The starting design is a 120-residue nanobody against the probable chemoreceptor glutamine deamidase CheD from Clostridiaceae. All structures here are predictions, and every effect on binding is computed from them rather than measured.

Target sequence: MHAKNEVRVGIADYSIVFAPGSVITMGLGSCVGIAFYDRIKKVAGLVHIMLPDSTQFKNITNPMKYADLAVPALLDKMMKLGCSKRNIVVKIAGGASMFNFTDKKIVSDIGKRNIEATKNIINLLGLTLISEDVGGDKGRTMIVEAENGTVKIRVVGAGIKEI

Starting nanobody: QVQLQESGGGLVQPGGSLRLSCAASGSISDYNVVGWYRQAPGKQREQVATIFEGDRLIYADSVKGRFTISRDNAKNTVYLQMNSLKPEDTAVYYCNARSARPGVEVENSWGQGTQVTVSS

Numbering runs sequentially along each chain, with no antibody scheme. CDR3 lies along a target loop and its flanking helices. Its R98 forms a salt bridge with target D68, N108 hydrogen-bonds to the target backbone, and A100 and P102 rest against target P63. In CDR2, F52 meets target P72, R56 pairs with target D76, and I58 lies against target L124 and L125. V33 of CDR1 touches target L69, while framework residues Y37 and W110 cover target T55.

## Mutant 1

A100S + N108L leaves predicted affinity about level, so the start remains the baseline. In CDR3, serine loosens the alanine's contact with target P63. Leucine keeps the main-chain hydrogen bond to target K58 and leans on T55, but cannot make the asparagine's side-chain bonds to the backbone of target S54, T55 and F57.

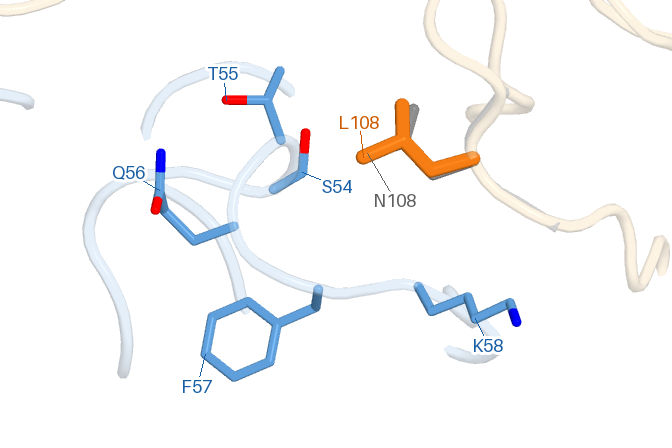
N108L beside target S54 to K58, with the old side chain gray, the new one orange and target residues blue. These views use one predicted model apiece and draw its polar contacts as dashes; the text follows the consensus of the predictions, so the two can differ.

## Mutant 2

V104P + N108L brings a large predicted loss. Binder V104 only grazes target I60 in the baseline, whereas N108 bonds to the target backbone. The mutant has no reliable placement, so neither change can be singled out.

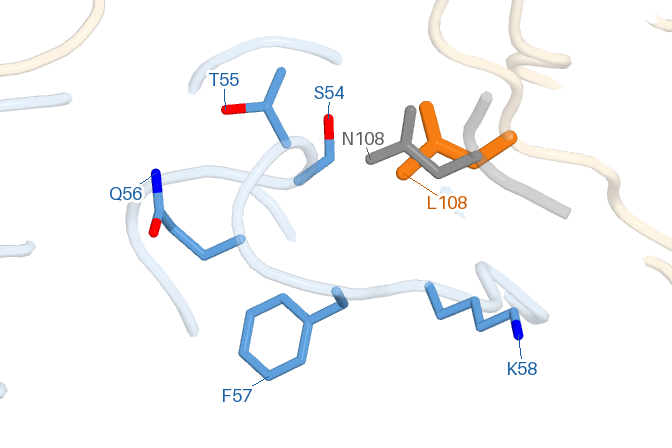
N108L with target S54, T55, F57 and K58.

## Mutant 3

With R101F + P102N, predicted affinity falls sharply. In the baseline's CDR3, R101 skims target P63 and P102 sits against it. Losing the proline's contact and rigidity may matter, but the mutant's binding mode is too uncertain to tell.

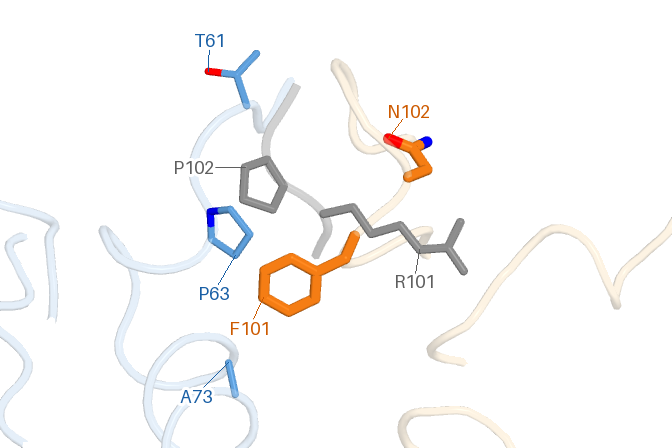
R101F + P102N near target T61, P63 and A73.

## Mutant 4

F52N + V106S gives a large predicted loss, with no convincing complex. Both changes make a hydrophobic side chain polar. Binder F52 covers target P72, while V106 only brushes target K58 to I60, so the missing ring is a plausible but unproven cause.

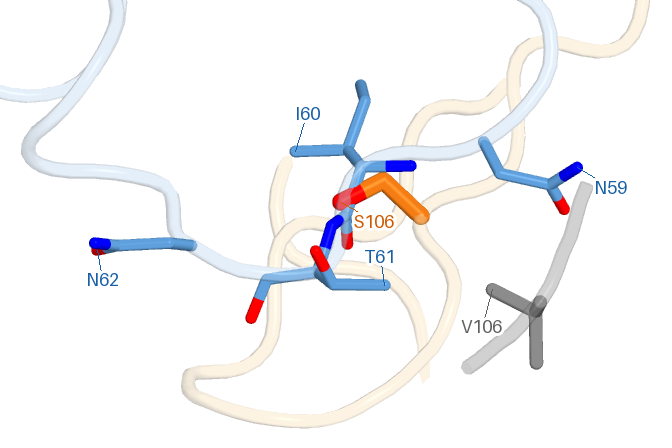
V106S laid onto the baseline pose, beside target N59 to N62.

## Mutant 5

Predicted affinity falls steeply with F52P + R98L. The pair removes the ring on target P72 and the positive charge facing target D68, and proline may also distort CDR2. No dependable pose emerges to separate these effects.

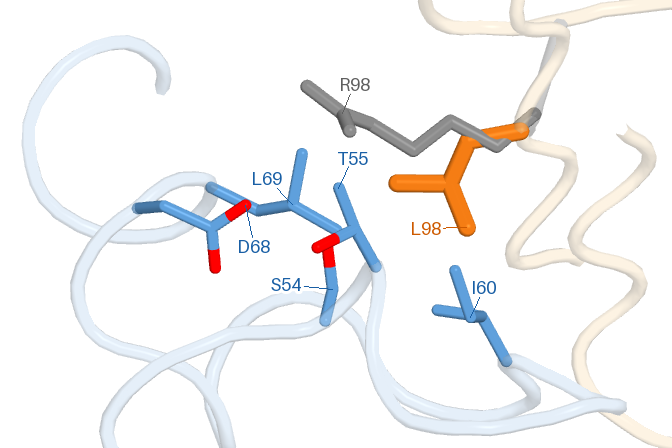
R98L overlaid on the baseline pose, among target I60, D68 and L69.

## Mutant 6

V106Y alone produces a large predicted loss. The valine makes only glancing contact with target K58, N59 and I60, yet with tyrosine the nanobody cannot be placed confidently. The larger ring may crowd this spot or reshape CDR3, though the contacts do not show why.

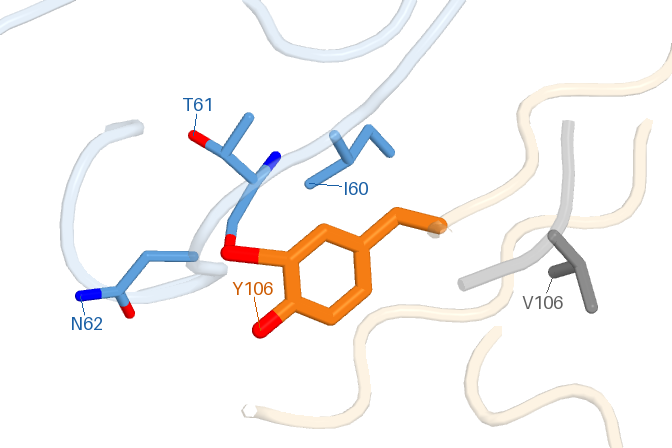
V106Y next to target I60, T61 and N62.

## Mutant 7

V33F + E107R sends predicted affinity far down. One change enlarges the CDR1 side chain against target L69, and the other reverses a CDR3 charge at the edge of target K58. Crowding and repulsion are both possible, but there is no trustworthy pose to check.

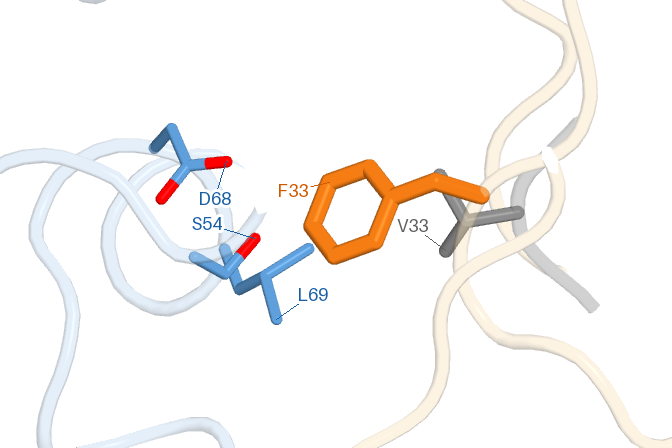
V33F superposed on the baseline pose, with target S54, D68 and L69.

## Mutant 8

For R98W + R101Y, the predicted loss is large. Aromatic rings replace both CDR3 arginines, and the docking becomes uncertain. Tryptophan cannot reproduce the salt bridge to target D68, which may contribute. The baseline is still the starting design.

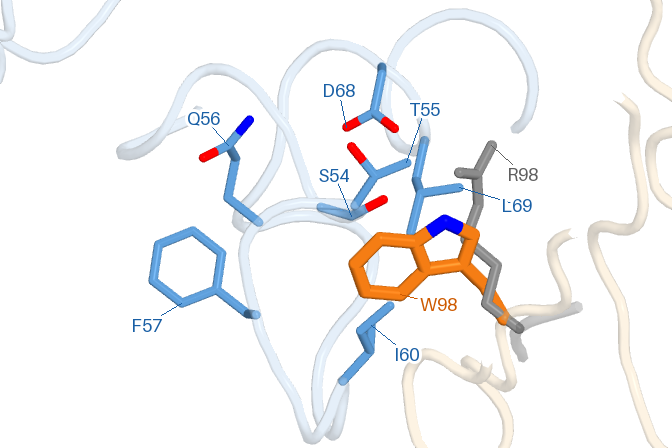
R98W amid target T55, I60, D68 and L69.

## Mutant 9

A100S alone raises predicted affinity and becomes the baseline. Alanine rests on target P63, whereas serine only grazes P63 and L69, so the contacts do not explain the gain. Comparison with mutant 1 suggests that N108L cancels the benefit there.

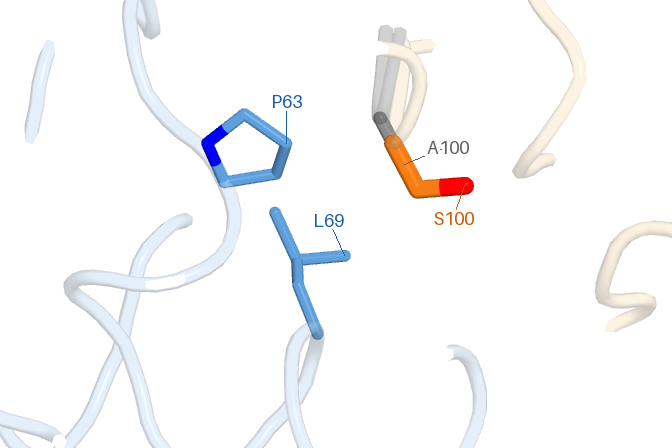
A100S near target P63 and L69.

## Mutant 10

G54S + R56I yields a predicted gain, and both CDR2 changes carry forward. Binder S54 hydrogen-bonds to target D76, which glycine hardly reaches. Isoleucine gives up the arginine's salt bridge to D76 and its contact with target L125, but stays against L75 and D76. Nearby, binder I58 picks up target I121. The pair seems to divide the work between a small polar group for the carboxylate and a hydrophobic one for the helix face.

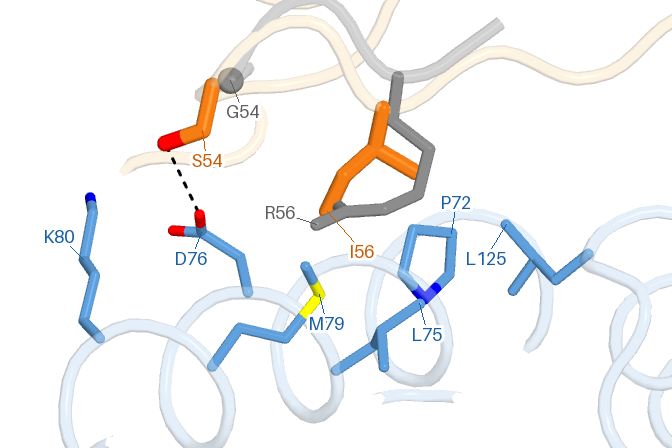
G54S + R56I facing target L75, D76 and L125.

## Mutant 11

Predicted affinity rises with S99P + V104P, which joins the baseline. Binder P99 settles against target I60 and P63, where serine makes only faint contact. P104, like the valine, just brushes I60. Elsewhere, binder R98 reaches target L69, and binder E53 pairs with target K80 while coming near the like-charged D76. The prolines may stiffen CDR3 in a suitable shape. V104P is also part of mutant 2, so its effect may depend on the accompanying changes.

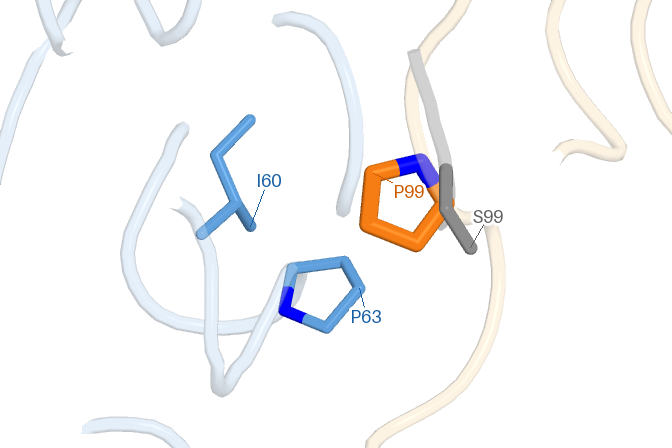
S99P beside target I60 and P63.

## Mutant 12

R101I + N108L gives a predicted loss. Binder position 101 stays at the fringe of target T61 and P63. Leucine again forfeits the bonds to the backbone of target S54, T55 and F57, and the salt bridge from binder E53 to target K80 also goes. A cost for N108L fits mutants 1 and 9, although R101I may share in the loss.

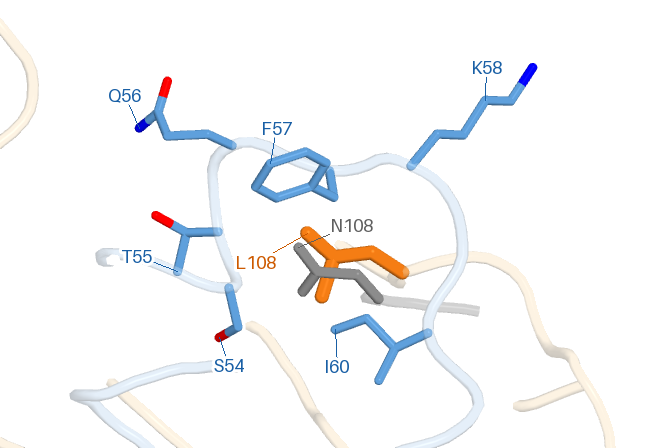
N108L with target S54 to K58 and I60.

## Mutant 13

With E53R + S54D, predicted affinity falls. Binder R53 now pairs with target D76 but sits near the positive K80. Binder D54 does the opposite, pairing with K80 while putting a negative charge where serine hydrogen-bonds to D76. Because these opposite target charges are neighbours on the helix, each new attraction comes with a repulsion, which may explain why the swap does not pay.

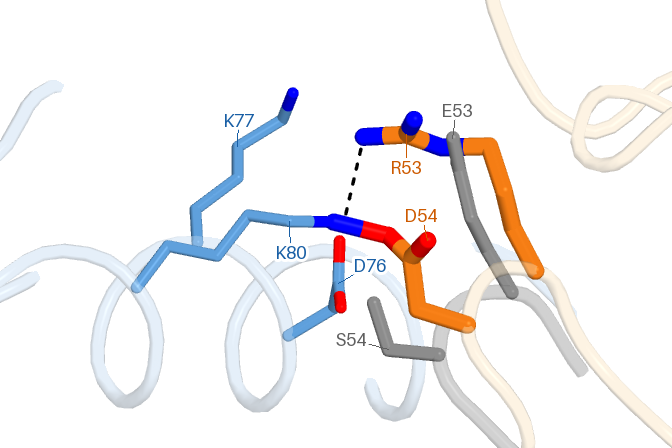
E53R + S54D opposite target D76, K77 and K80.

## Mutant 14

Predicted affinity is essentially unchanged by E105D + V106W, and the baseline stays. The shorter aspartate loses the glutamate's contact with target N59. Tryptophan preserves the main-chain hydrogen bond that binder V106 now makes with target I60. Given this tolerance, size alone is unlikely to explain the earlier V106Y result, which comes from a different CDR3 background.

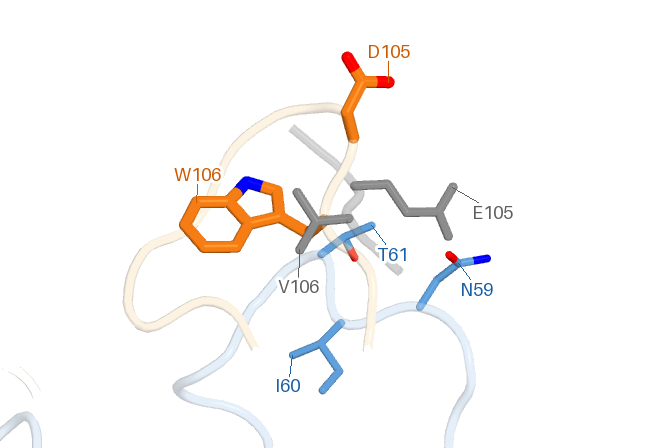
E105D + V106W along target N59, I60 and T61.

## Mutant 15

I56N + N108F lowers predicted affinity. Binder N56 only skims the helix around target L75 and D76, where isoleucine sits snugly. F108 loses all the asparagine's hydrogen bonds, including the main-chain one to target K58, and binder P99 slips off target P63. Either weakened patch could account for the loss.

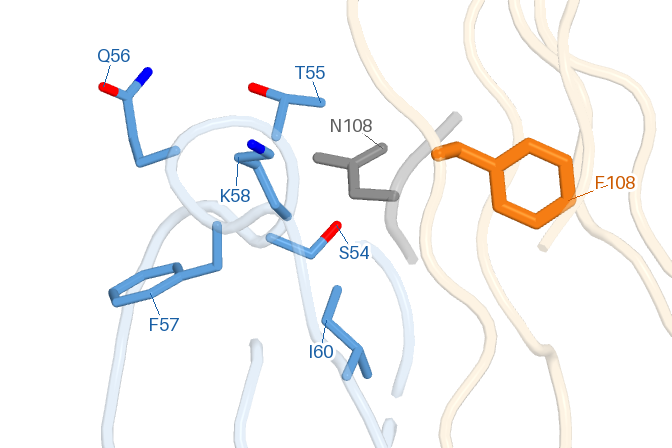
N108F near target S54 to K58 and I60.

## Mutant 16

I58V + R98K results in a predicted loss. Valine still meets target L124 and L125 but falls short of I121. Lysine stays against target T55, I60 and L69, yet makes neither the salt bridge to D68 nor the arginine's hydrogen bond to target S54. Both changes are conservative, suggesting that reach and geometry matter at one or both sites.

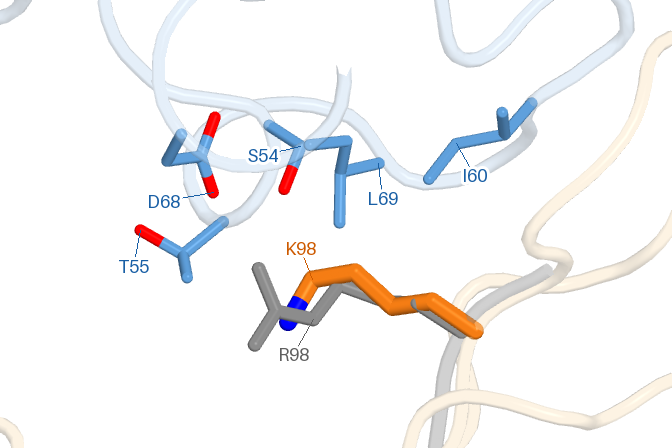
R98K among target S54, T55, I60, D68 and L69.

## The resulting design

The best design is mutant 11, which carries G54S + R56I + S99P + A100S + V104P. It shows a large predicted gain over the start, and its interface is modelled with confidence.

Final nanobody: QVQLQESGGGLVQPGGSLRLSCAASGSISDYNVVGWYRQAPGKQREQVATIFESDILIYADSVKGRFTISRDNAKNTVYLQMNSLKPEDTAVYYCNARPSRPGPEVENSWGQGTQVTVSS

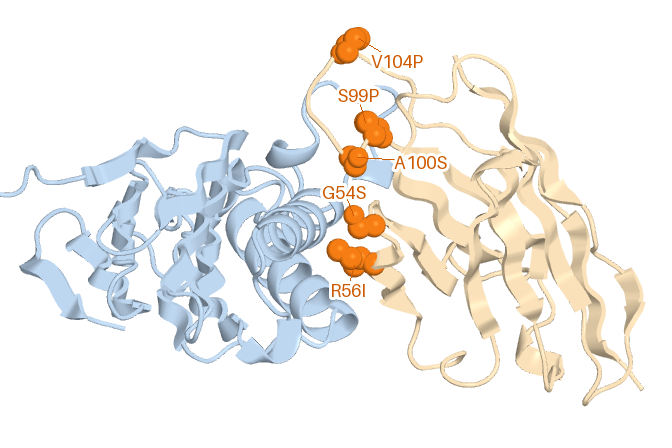
The whole final complex, with the target pale blue, the binder pale orange and side chains that differ from the start as orange spheres.

Along target S54 to L69, the predictions favor a CDR3 with arginine at 98 to reach target D68 and asparagine at 108 to bond to the target backbone. They favor the loop carrying S100 and prolines at 99, 102 and 104, with P99 and P102 against target P63. Binder G103 and V106 add main-chain bonds to target T61 and I60, while binder V33, Y37 and W110 cover target L69 and T55.

On the helices bearing target P72 to K80 and I121 to L125, the preferred CDR2 offers hydrophobic F52, I56 and I58, plus a small neutral hydrogen-bond donor at 54 for target D76.

The predictions argue against hydrophobic replacements at binder 108, replacing R98, F52 or P102, enlarging V33, and placing arginine at 53 with aspartate at 54. Most of that evidence comes from paired changes, so it is tentative for any single position. Tyrosine at 106 is disfavored on its own, at least in the starting loop.